# Mutations at a nanobody interface with an AraC/XylS-type protein

The target is an HTH araC/xylS-type domain-containing protein from an Alteromonas species.

Target sequence: MARPKRFNTAQDFELQLSRIIEGLIDYHSRLPELERKDIQVAQIAEKLGVSINTLRRWCQEFSGVSAREFLAIYRVEKAKLLLKSGFKSSDVAHQLAFTEHKTFSALFKRHAHKTPSNFANYLFSAETSFLLSTRNYKAIKCLE

Starting nanobody, numbered sequentially along the chain: EVQLVESGGGLVQAGGSLRLSCVASGITIENLVLAWYRQPPGNERDWVATIYRHMTSYADSVKGRFTVSRDNAKNTLYLQMNSLEPEDTATYYCWDADNDIWGQGTLVTVSS

This is the structural model for those sequences.
Amino acid sequence: MARPKRFNTAQDFELQLSRIIEGLIDYHSRLPELERKDIQVAQIAEKLGVSINTLRRWCQEFSGVSAREFLAIYRVEKAKLLLKSGFKSSDVAHQLAFTEHKTFSALFKRHAHKTPSNFANYLFSAETSFLLSTRNYKAIKCLE
Amino acid sequence: EVQLVESGGGLVQAGGSLRLSCVASGITIENLVLAWYRQPPGNERDWVATIYRHMTSYADSVKGRFTVSRDNAKNTLYLQMNSLEPEDTATYYCWDADNDIWGQGTLVTVSS
Repeated sequence: MARPKRFNTAQDFELQLSRIIEGLIDYHSRLPELERKDIQVAQIAEKLGVSINTLRRWCQEFSGVSAREFLAIYRVEKAKLLLKSGFKSSDVAHQLAFTEHKTFSALFKRHAHKTPSNFANYLFSAETSFLLSTRNYKAIKCLE
Repeated sequence: EVQLVESGGGLVQAGGSLRLSCVASGITIENLVLAWYRQPPGNERDWVATIYRHMTSYADSVKGRFTVSRDNAKNTLYLQMNSLEPEDTATYYCWDADNDIWGQGTLVTVSS
């Protein structure tokens, strides 16, 4: 039996997942420090209005990674943008709703192959002016 | 289609103030990493300020004089520029870092 498709493309699914993740980041980062908890996959499923099992199936079908891995990639990619903008690693971890900086650092290193500190220092020492002044135009042209 | 449109540039005397606006369409700005850059005549684009949620960061050259802010209800990014100096003369661009989208720019000229 064909069900109505809720998502037509991987892009549609990933955009909605990203919007939900941003909402959860906003909620958790505003909580008092004693009340902060890590974002749970169950909260993502709740915001989508589906079971965890349905979310797992959709993640495999549309993104090819688990909801937990998607959350990790999303937060690390956002962290890269913020570190390029000169924000301190501790502030980035806080604003991306990590409860501990060491958890953020470990996750960042796993995905970016550098610690947040090394990533930020690389940008400021060798390419900070280039990346901050011309990076998007030149990066786009280089890819073509 | 996602678009960013800057406005508010113009000619102003040194010591004056201007407020730049960047109106976004096709996307909600609330959760984006948004930035202002400027390109002085004959030079490269330089970073000015970045905003994400509650965090702001500024280039040393503008710190204390410029304030980046946003109005989520109007889907608009702002740059309040005070105590303008001739060295602030540039085309100012807003940038959506999440989607790598630039506005067209608005020219600011600061005369002595």

All structures and effects on binding described here are computed predictions, not measurements.

## Y52R

The starting nanobody is the first reference, the design against which a mutant is judged. Its CDR2 residue Y52, here changed to arginine, hydrogen-bonds to target E22 and lies against K78, L82 and L96. The calculation strongly disfavors the mutation. No reliable binding arrangement emerges, probably because a positive charge suits neither the leucines nor the lysine.

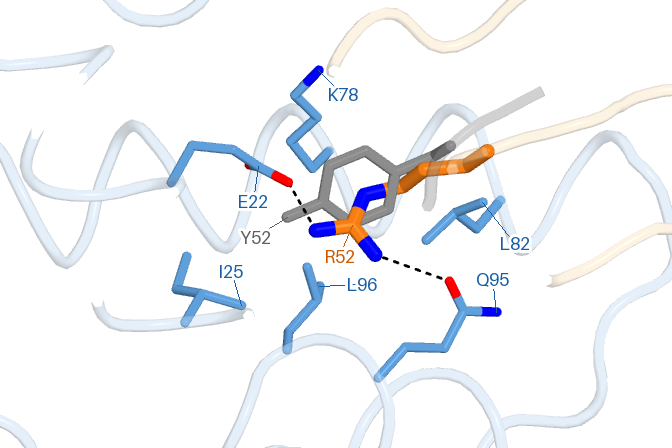
Y52R near target E22, K78, L82 and L96, with the old side chain gray, the new one orange and target residues blue. Only one of the repeated predictions is pictured each time, with dashes for its possible hydrogen bonds; the discussion ignores those that don't recur across predictions.

## T56A

T56 in CDR2, which only grazes target F87, becomes alanine. This is predicted to be tolerated, without benefit, so the reference stays. Alanine is equally peripheral, although the binder shifts and its H54 gains a hydrogen bond to target R30.

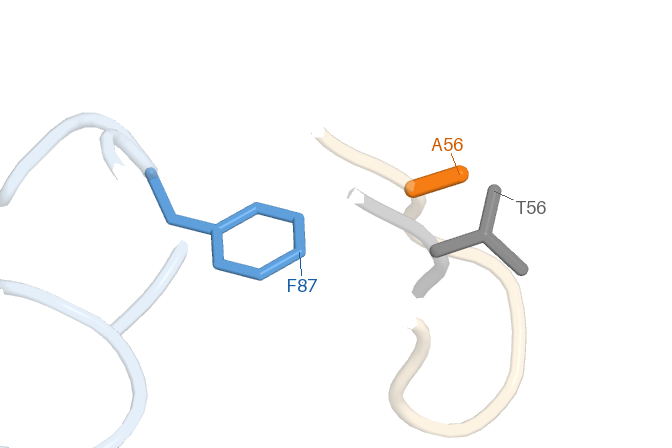
T56A beside target F87.

## T50I+Y52T+R53H

This CDR2 mutant replaces T50, which contacts target S85 and F87, the Y52 ring, and R53, which forms salt bridges with target E22 and D26. A far weaker binder is expected. Its placement is uncertain; losing both ring and salt bridges could explain this, but their effects cannot be separated.

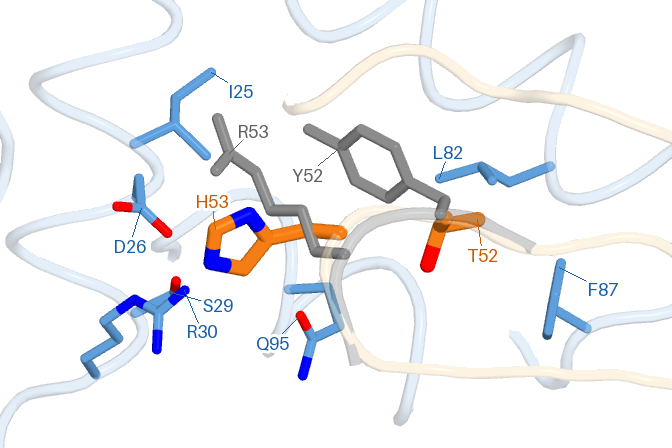
Y52T and R53H overlaid on the reference pose, near target D26, L82 and Q95.

## T50N

Binder T50, hydrogen-bonded to target S85 and touching F87, becomes asparagine. The mutation is predicted to be severely damaging. The binder shifts and N50 leaves F87, yet it bonds to both the side chain and backbone of S85, so the contacts do not readily explain so large a penalty.

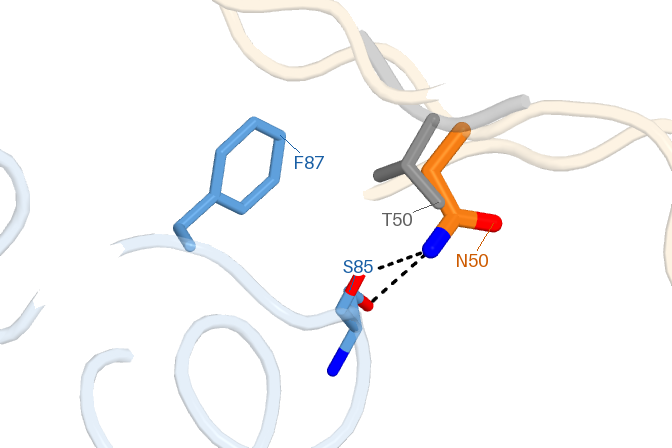
T50N beside target S85 and F87.

## N31R

Arginine replaces CDR1 residue N31, which rests against target E22 and hydrogen-bonds through its backbone to target K78. The calculation favors neither version, and asparagine stays. Both contacts survive a shift in pose, but arginine forms no salt bridge with E22.

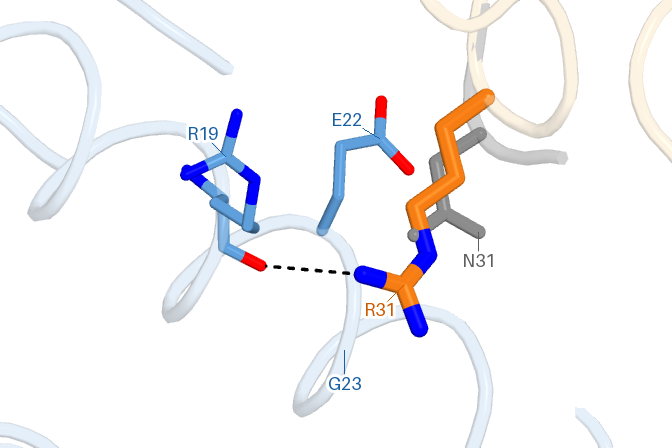
N31R near target R19, E22 and G23.

## N31F

The same N31, next to target E22 and K78, now becomes phenylalanine. This is predicted to be advantageous, and the mutant becomes the reference. F31 keeps the same contacts, while in the shifted pose binder Y52 reaches target Q95 and binder M55 leaves target D91. The ring may cover the helix surface better, though the contacts do not establish this.

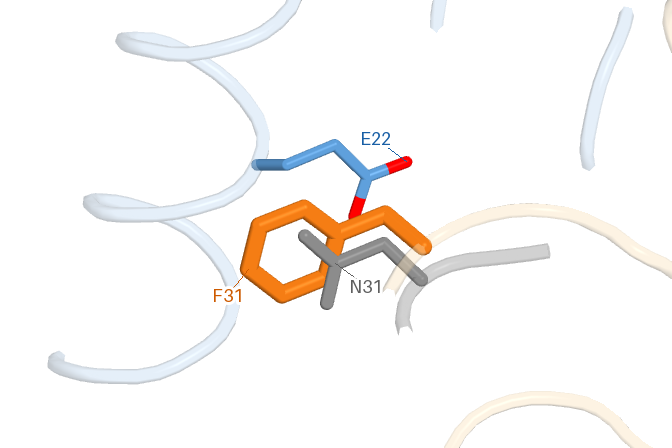
N31F beside target E22.

## Y52T

Threonine replaces binder Y52, which now contacts target E22, K78, L82, Q95 and L96. The mutant is expected to bind much more weakly. It cannot be placed reliably, suggesting that threonine is too short to span this patch. This mutation alone might account for the result of T50I+Y52T+R53H.

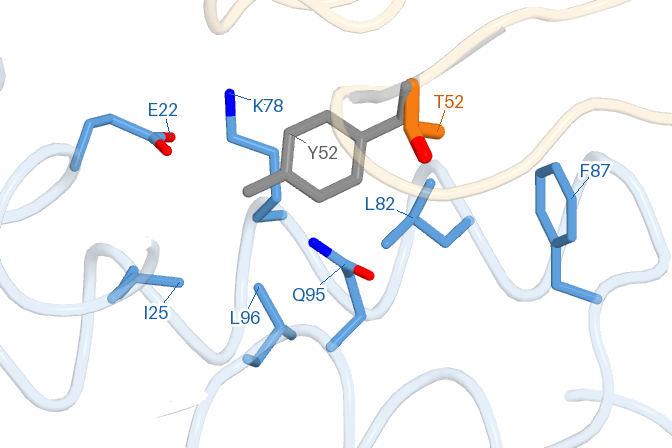
Y52T overlaid on the reference pose, near target E22, K78, L82 and L96.

## F31R+V33E+S57L

These mutations replace F31 beside target E22, CDR1 residue V33 against target L81 and L82, and CDR2 residue S57, bonded to the backbone of target S85. The combination is heavily disfavored by the calculation. No dependable complex results. Placing glutamate against leucines is a plausible cause, but is not tested alone.

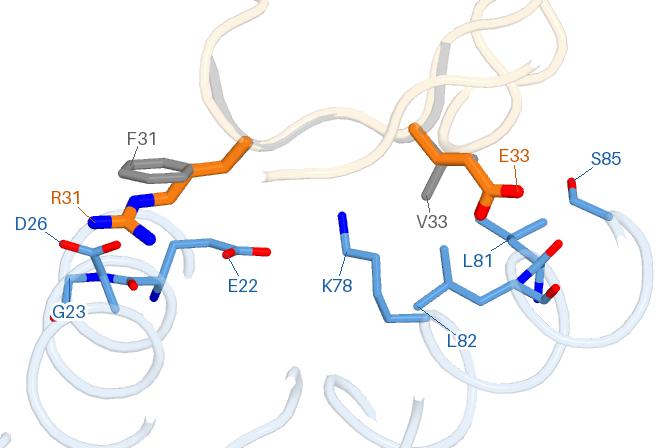
V33E and F31R overlaid on the reference pose, near target E22, L81 and L82.

## T56K

Lysine replaces binder T56 at the fringe of target F87. Predicted binding is essentially unchanged, and the reference stands. K56 remains marginal, probably explaining this tolerance; as the pose shifts, binder F31 meets target D26 and binder Y52 leaves target Q95.

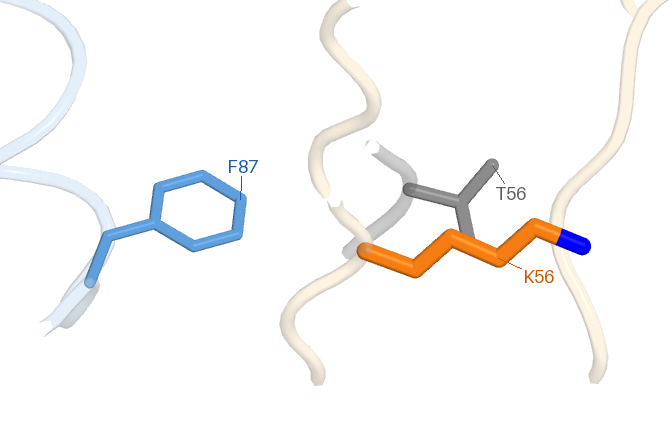
T56K beside target F87.

## T28Y+F31Y+S57P

Tyrosines replace CDR1 residues T28, which brushes target R19, and F31, against target E22, while proline replaces S57 beside target S85 and F87. A weaker binder is expected. Y28 finds no lasting partner and Y31 preserves the existing contacts. P57 touches target G86 and F87 but loses the S85 backbone bond, one possible contributor within a shifted interface.

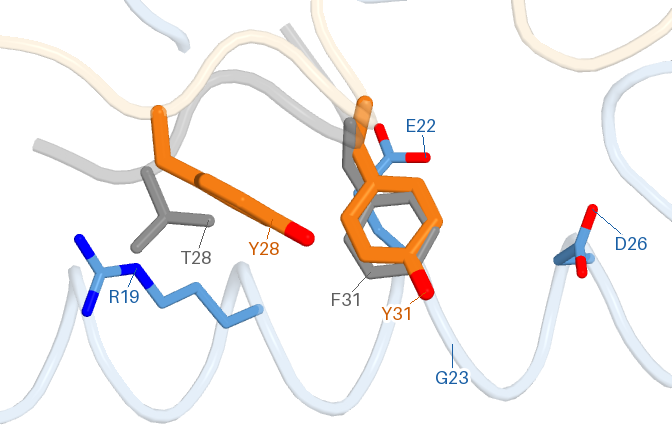
F31Y and T28Y near target R19, E22 and D26.

## T50R+Y52R+S57Y

This mutant enlarges binder T50 and S57, both bonded to target S85, and puts arginine where Y52 meets target K78 and L82. The set is predicted to be highly damaging. It has no well-defined placement. Y52R may suffice to explain this, so little can be inferred about its companions.

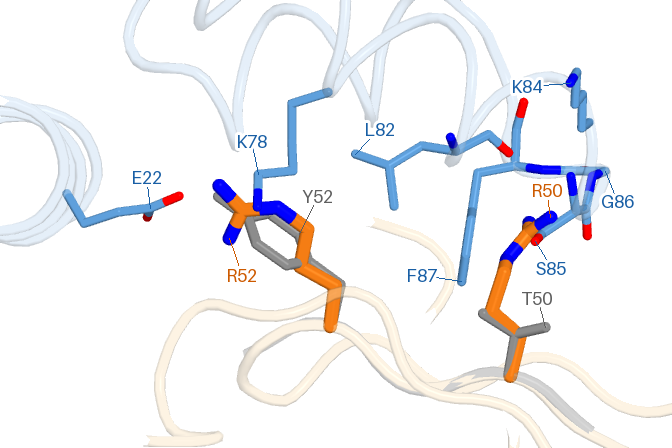
Y52R and T50R overlaid on the reference pose, near target K78, L82, S85 and F87.

## Y52F+H54E+A97V

Here binder Y52 loses the hydroxyl bonded to target E22, H54 at the edge of target R30 becomes glutamate, and CDR3 residue A97, against target L81, becomes valine. The calculation favors this mutant, which becomes the reference.

F52 still lies against target K78, L82 and L96, E54 forms a salt bridge with target R30, and V97 only skims target L81 and Y137. Binder F31 extends to target I25 and D26. These gains apparently outweigh binder R53 losing its bonds to target E22, T50 losing its bond to target S85, and binder E30 approaching the like-charged D26. No single mutation can be credited, but the hydroxyl at position 52 seems dispensable here.

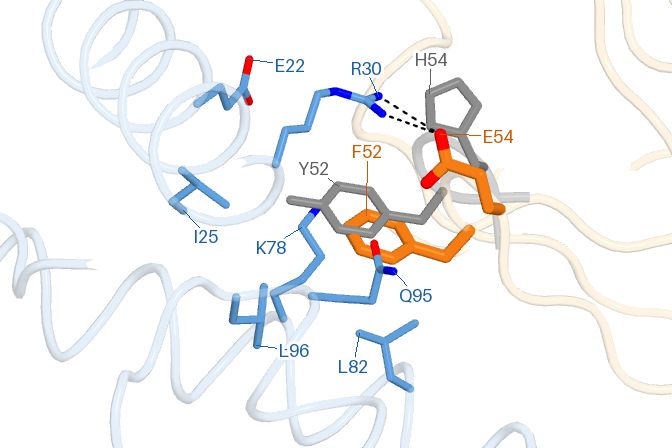
Y52F and H54E near target R30, K78, L82 and L96.

## L32Q

L32 in CDR1, in marginal contact with target K78, becomes glutamine. The mutation is predicted to be neutral and is not retained. Q32 is similarly little engaged, which probably explains the result, although framework W47 gains contact with target L131.

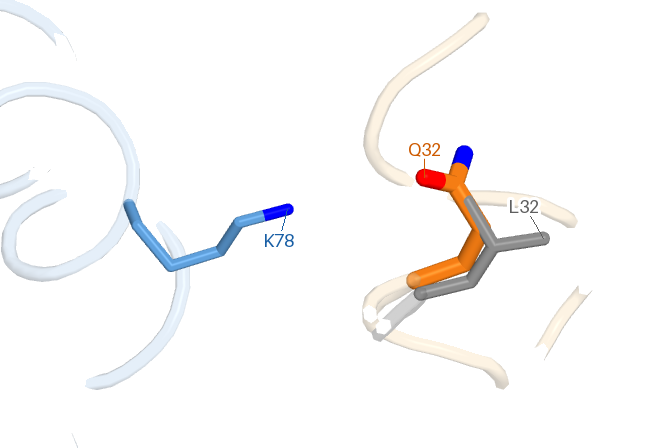
L32Q beside target K78.

## D98N

D98 in CDR3 forms a salt bridge with target K78 and touches L81. Replacing it with asparagine is strongly disfavored by the calculation. N98 instead makes a backbone hydrogen bond to target K141. The framework gains contacts around target L132, while binder F31 and F52 lose target I25 and L96, respectively. Since the side chain hardly changes size, the lost charge is the likely cause.

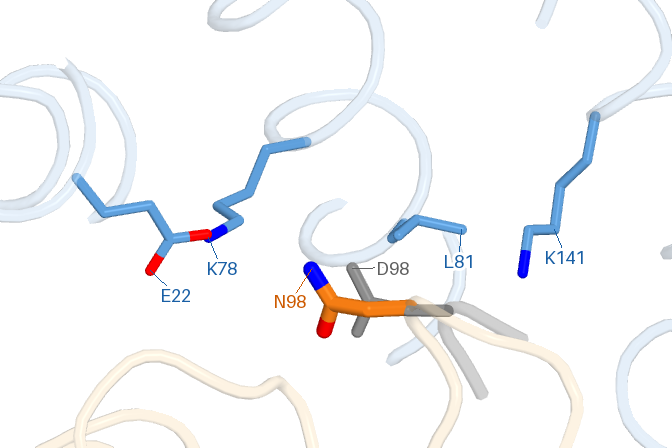
D98N near target K78, L81 and K141.

## S57R

Arginine replaces binder S57, which bonds to the backbone of target S85 and touches F87. A stronger binder is expected, and this mutant becomes the reference. R57 hydrogen-bonds to the backbones of target S85 and G86 and lies along G86 and F87, although binder T50 loses contact with S85. The arginine's length and hydrogen-bond donors probably suit this loop's carbonyls.

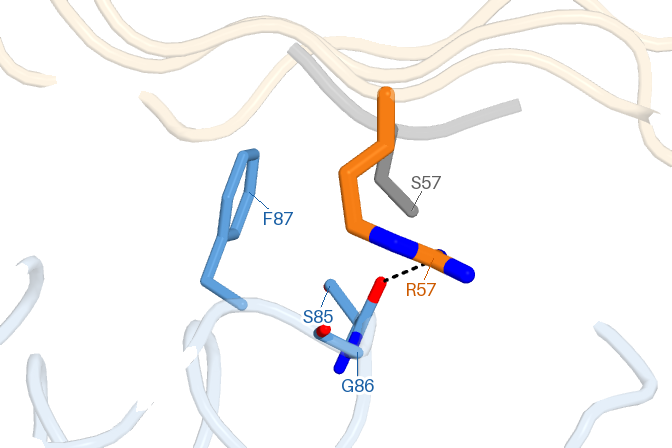
S57R beside target S85, G86 and F87.

## R53S+R57K+D98W

This mutant alters binder R53, which bonds to target D26, S29 and Q95, binder R57 against the target loop, and binder D98, paired with target K78. The calculation disfavors it by a wide margin. Its binding geometry is unresolved. Removing the D98 charge may be enough, as D98N suggests, and shortening R53 could add to the cost.

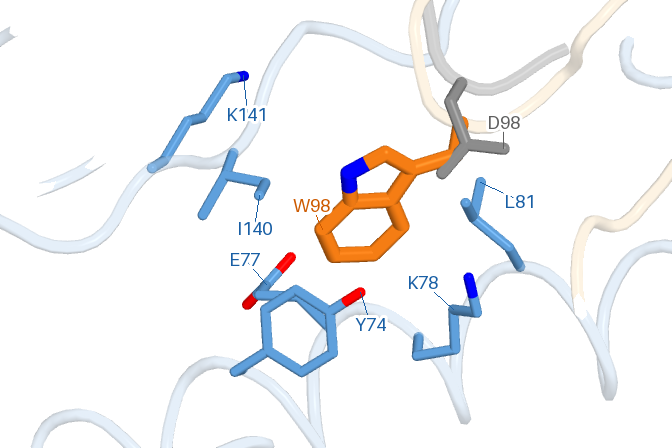
D98W near target Y74, K78, L81 and K141.

## F31N+V33F+M55T

Before these mutations, binder F31 covers target E22, I25 and D26, V33 touches target L82, and CDR2 residue M55 meets target L82, F87, D91 and Q95. The combination is predicted to be very damaging. No trustworthy complex is obtained. Lost packing at positions 31 and 55 and crowding at 33 are all possible causes.

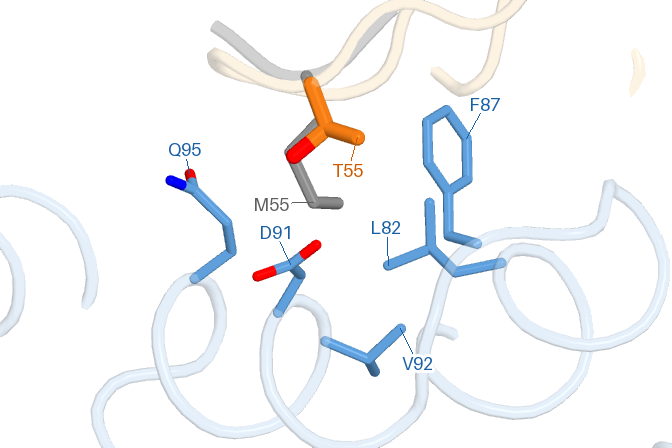
M55T overlaid on the reference pose, near target L82, F87, D91 and Q95.

## F31V

Valine replaces the binder's F31 ring over target E22, I25 and D26. The mutant is expected to be a weaker binder. V31 keeps the E22 contact and the backbone bond to target K78 but misses I25 and D26. The pose shifts, separating binder F52 from target L96 and binder M55 from target L82. Hydrophobicity without reach appears insufficient.

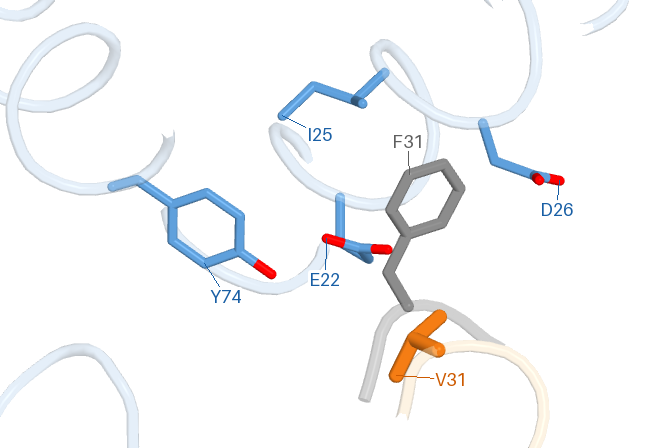
F31V near target E22, I25 and D26.

## The resulting nanobody

The best design carries N31F+Y52F+H54E+S57R+A97V. It is strongly favored over the starting nanobody by the calculation, and its interface is predicted with confidence.

Final sequence: EVQLVESGGGLVQAGGSLRLSCVASGITIEFLVLAWYRQPPGNERDWVATIFREMTRYADSVKGRFTVSRDNAKNTLYLQMNSLEPEDTATYYCWDVDNDIWGQGTLVTVSS

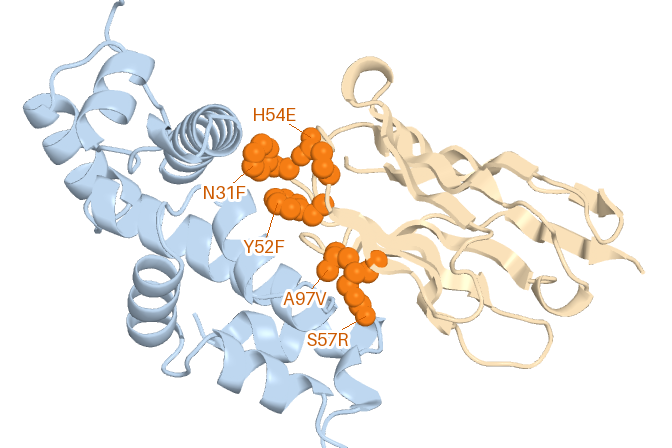
The final complex, with the target pale blue, the binder pale orange and side chains differing from the start as orange spheres.

## What the predictions favor against this target

The predictions favor a hydrophobic center, with binder F52 over target K78, L82 and L96, flanked by binder V33 and M55, neither of which is mutated alone. Phenylalanine is also preferred at binder position 31, covering target E22, I25 and D26.

Around this center, they favor an acid at binder position 98 facing target K78 and arginine at 57 along the backbone of target S85 and G86. Binder R53 and E54 pair with target D26 and R30, although their individual contributions are not isolated.

Binder positions 32 and 56 tolerate the mutations tried but gain nothing. The changes to avoid, on these predictions, are a short or positive side chain at 52, neutralizing D98, asparagine at 50 and shrinking F31. Charge or bulk at 33 is also suspect, though only from combined mutations.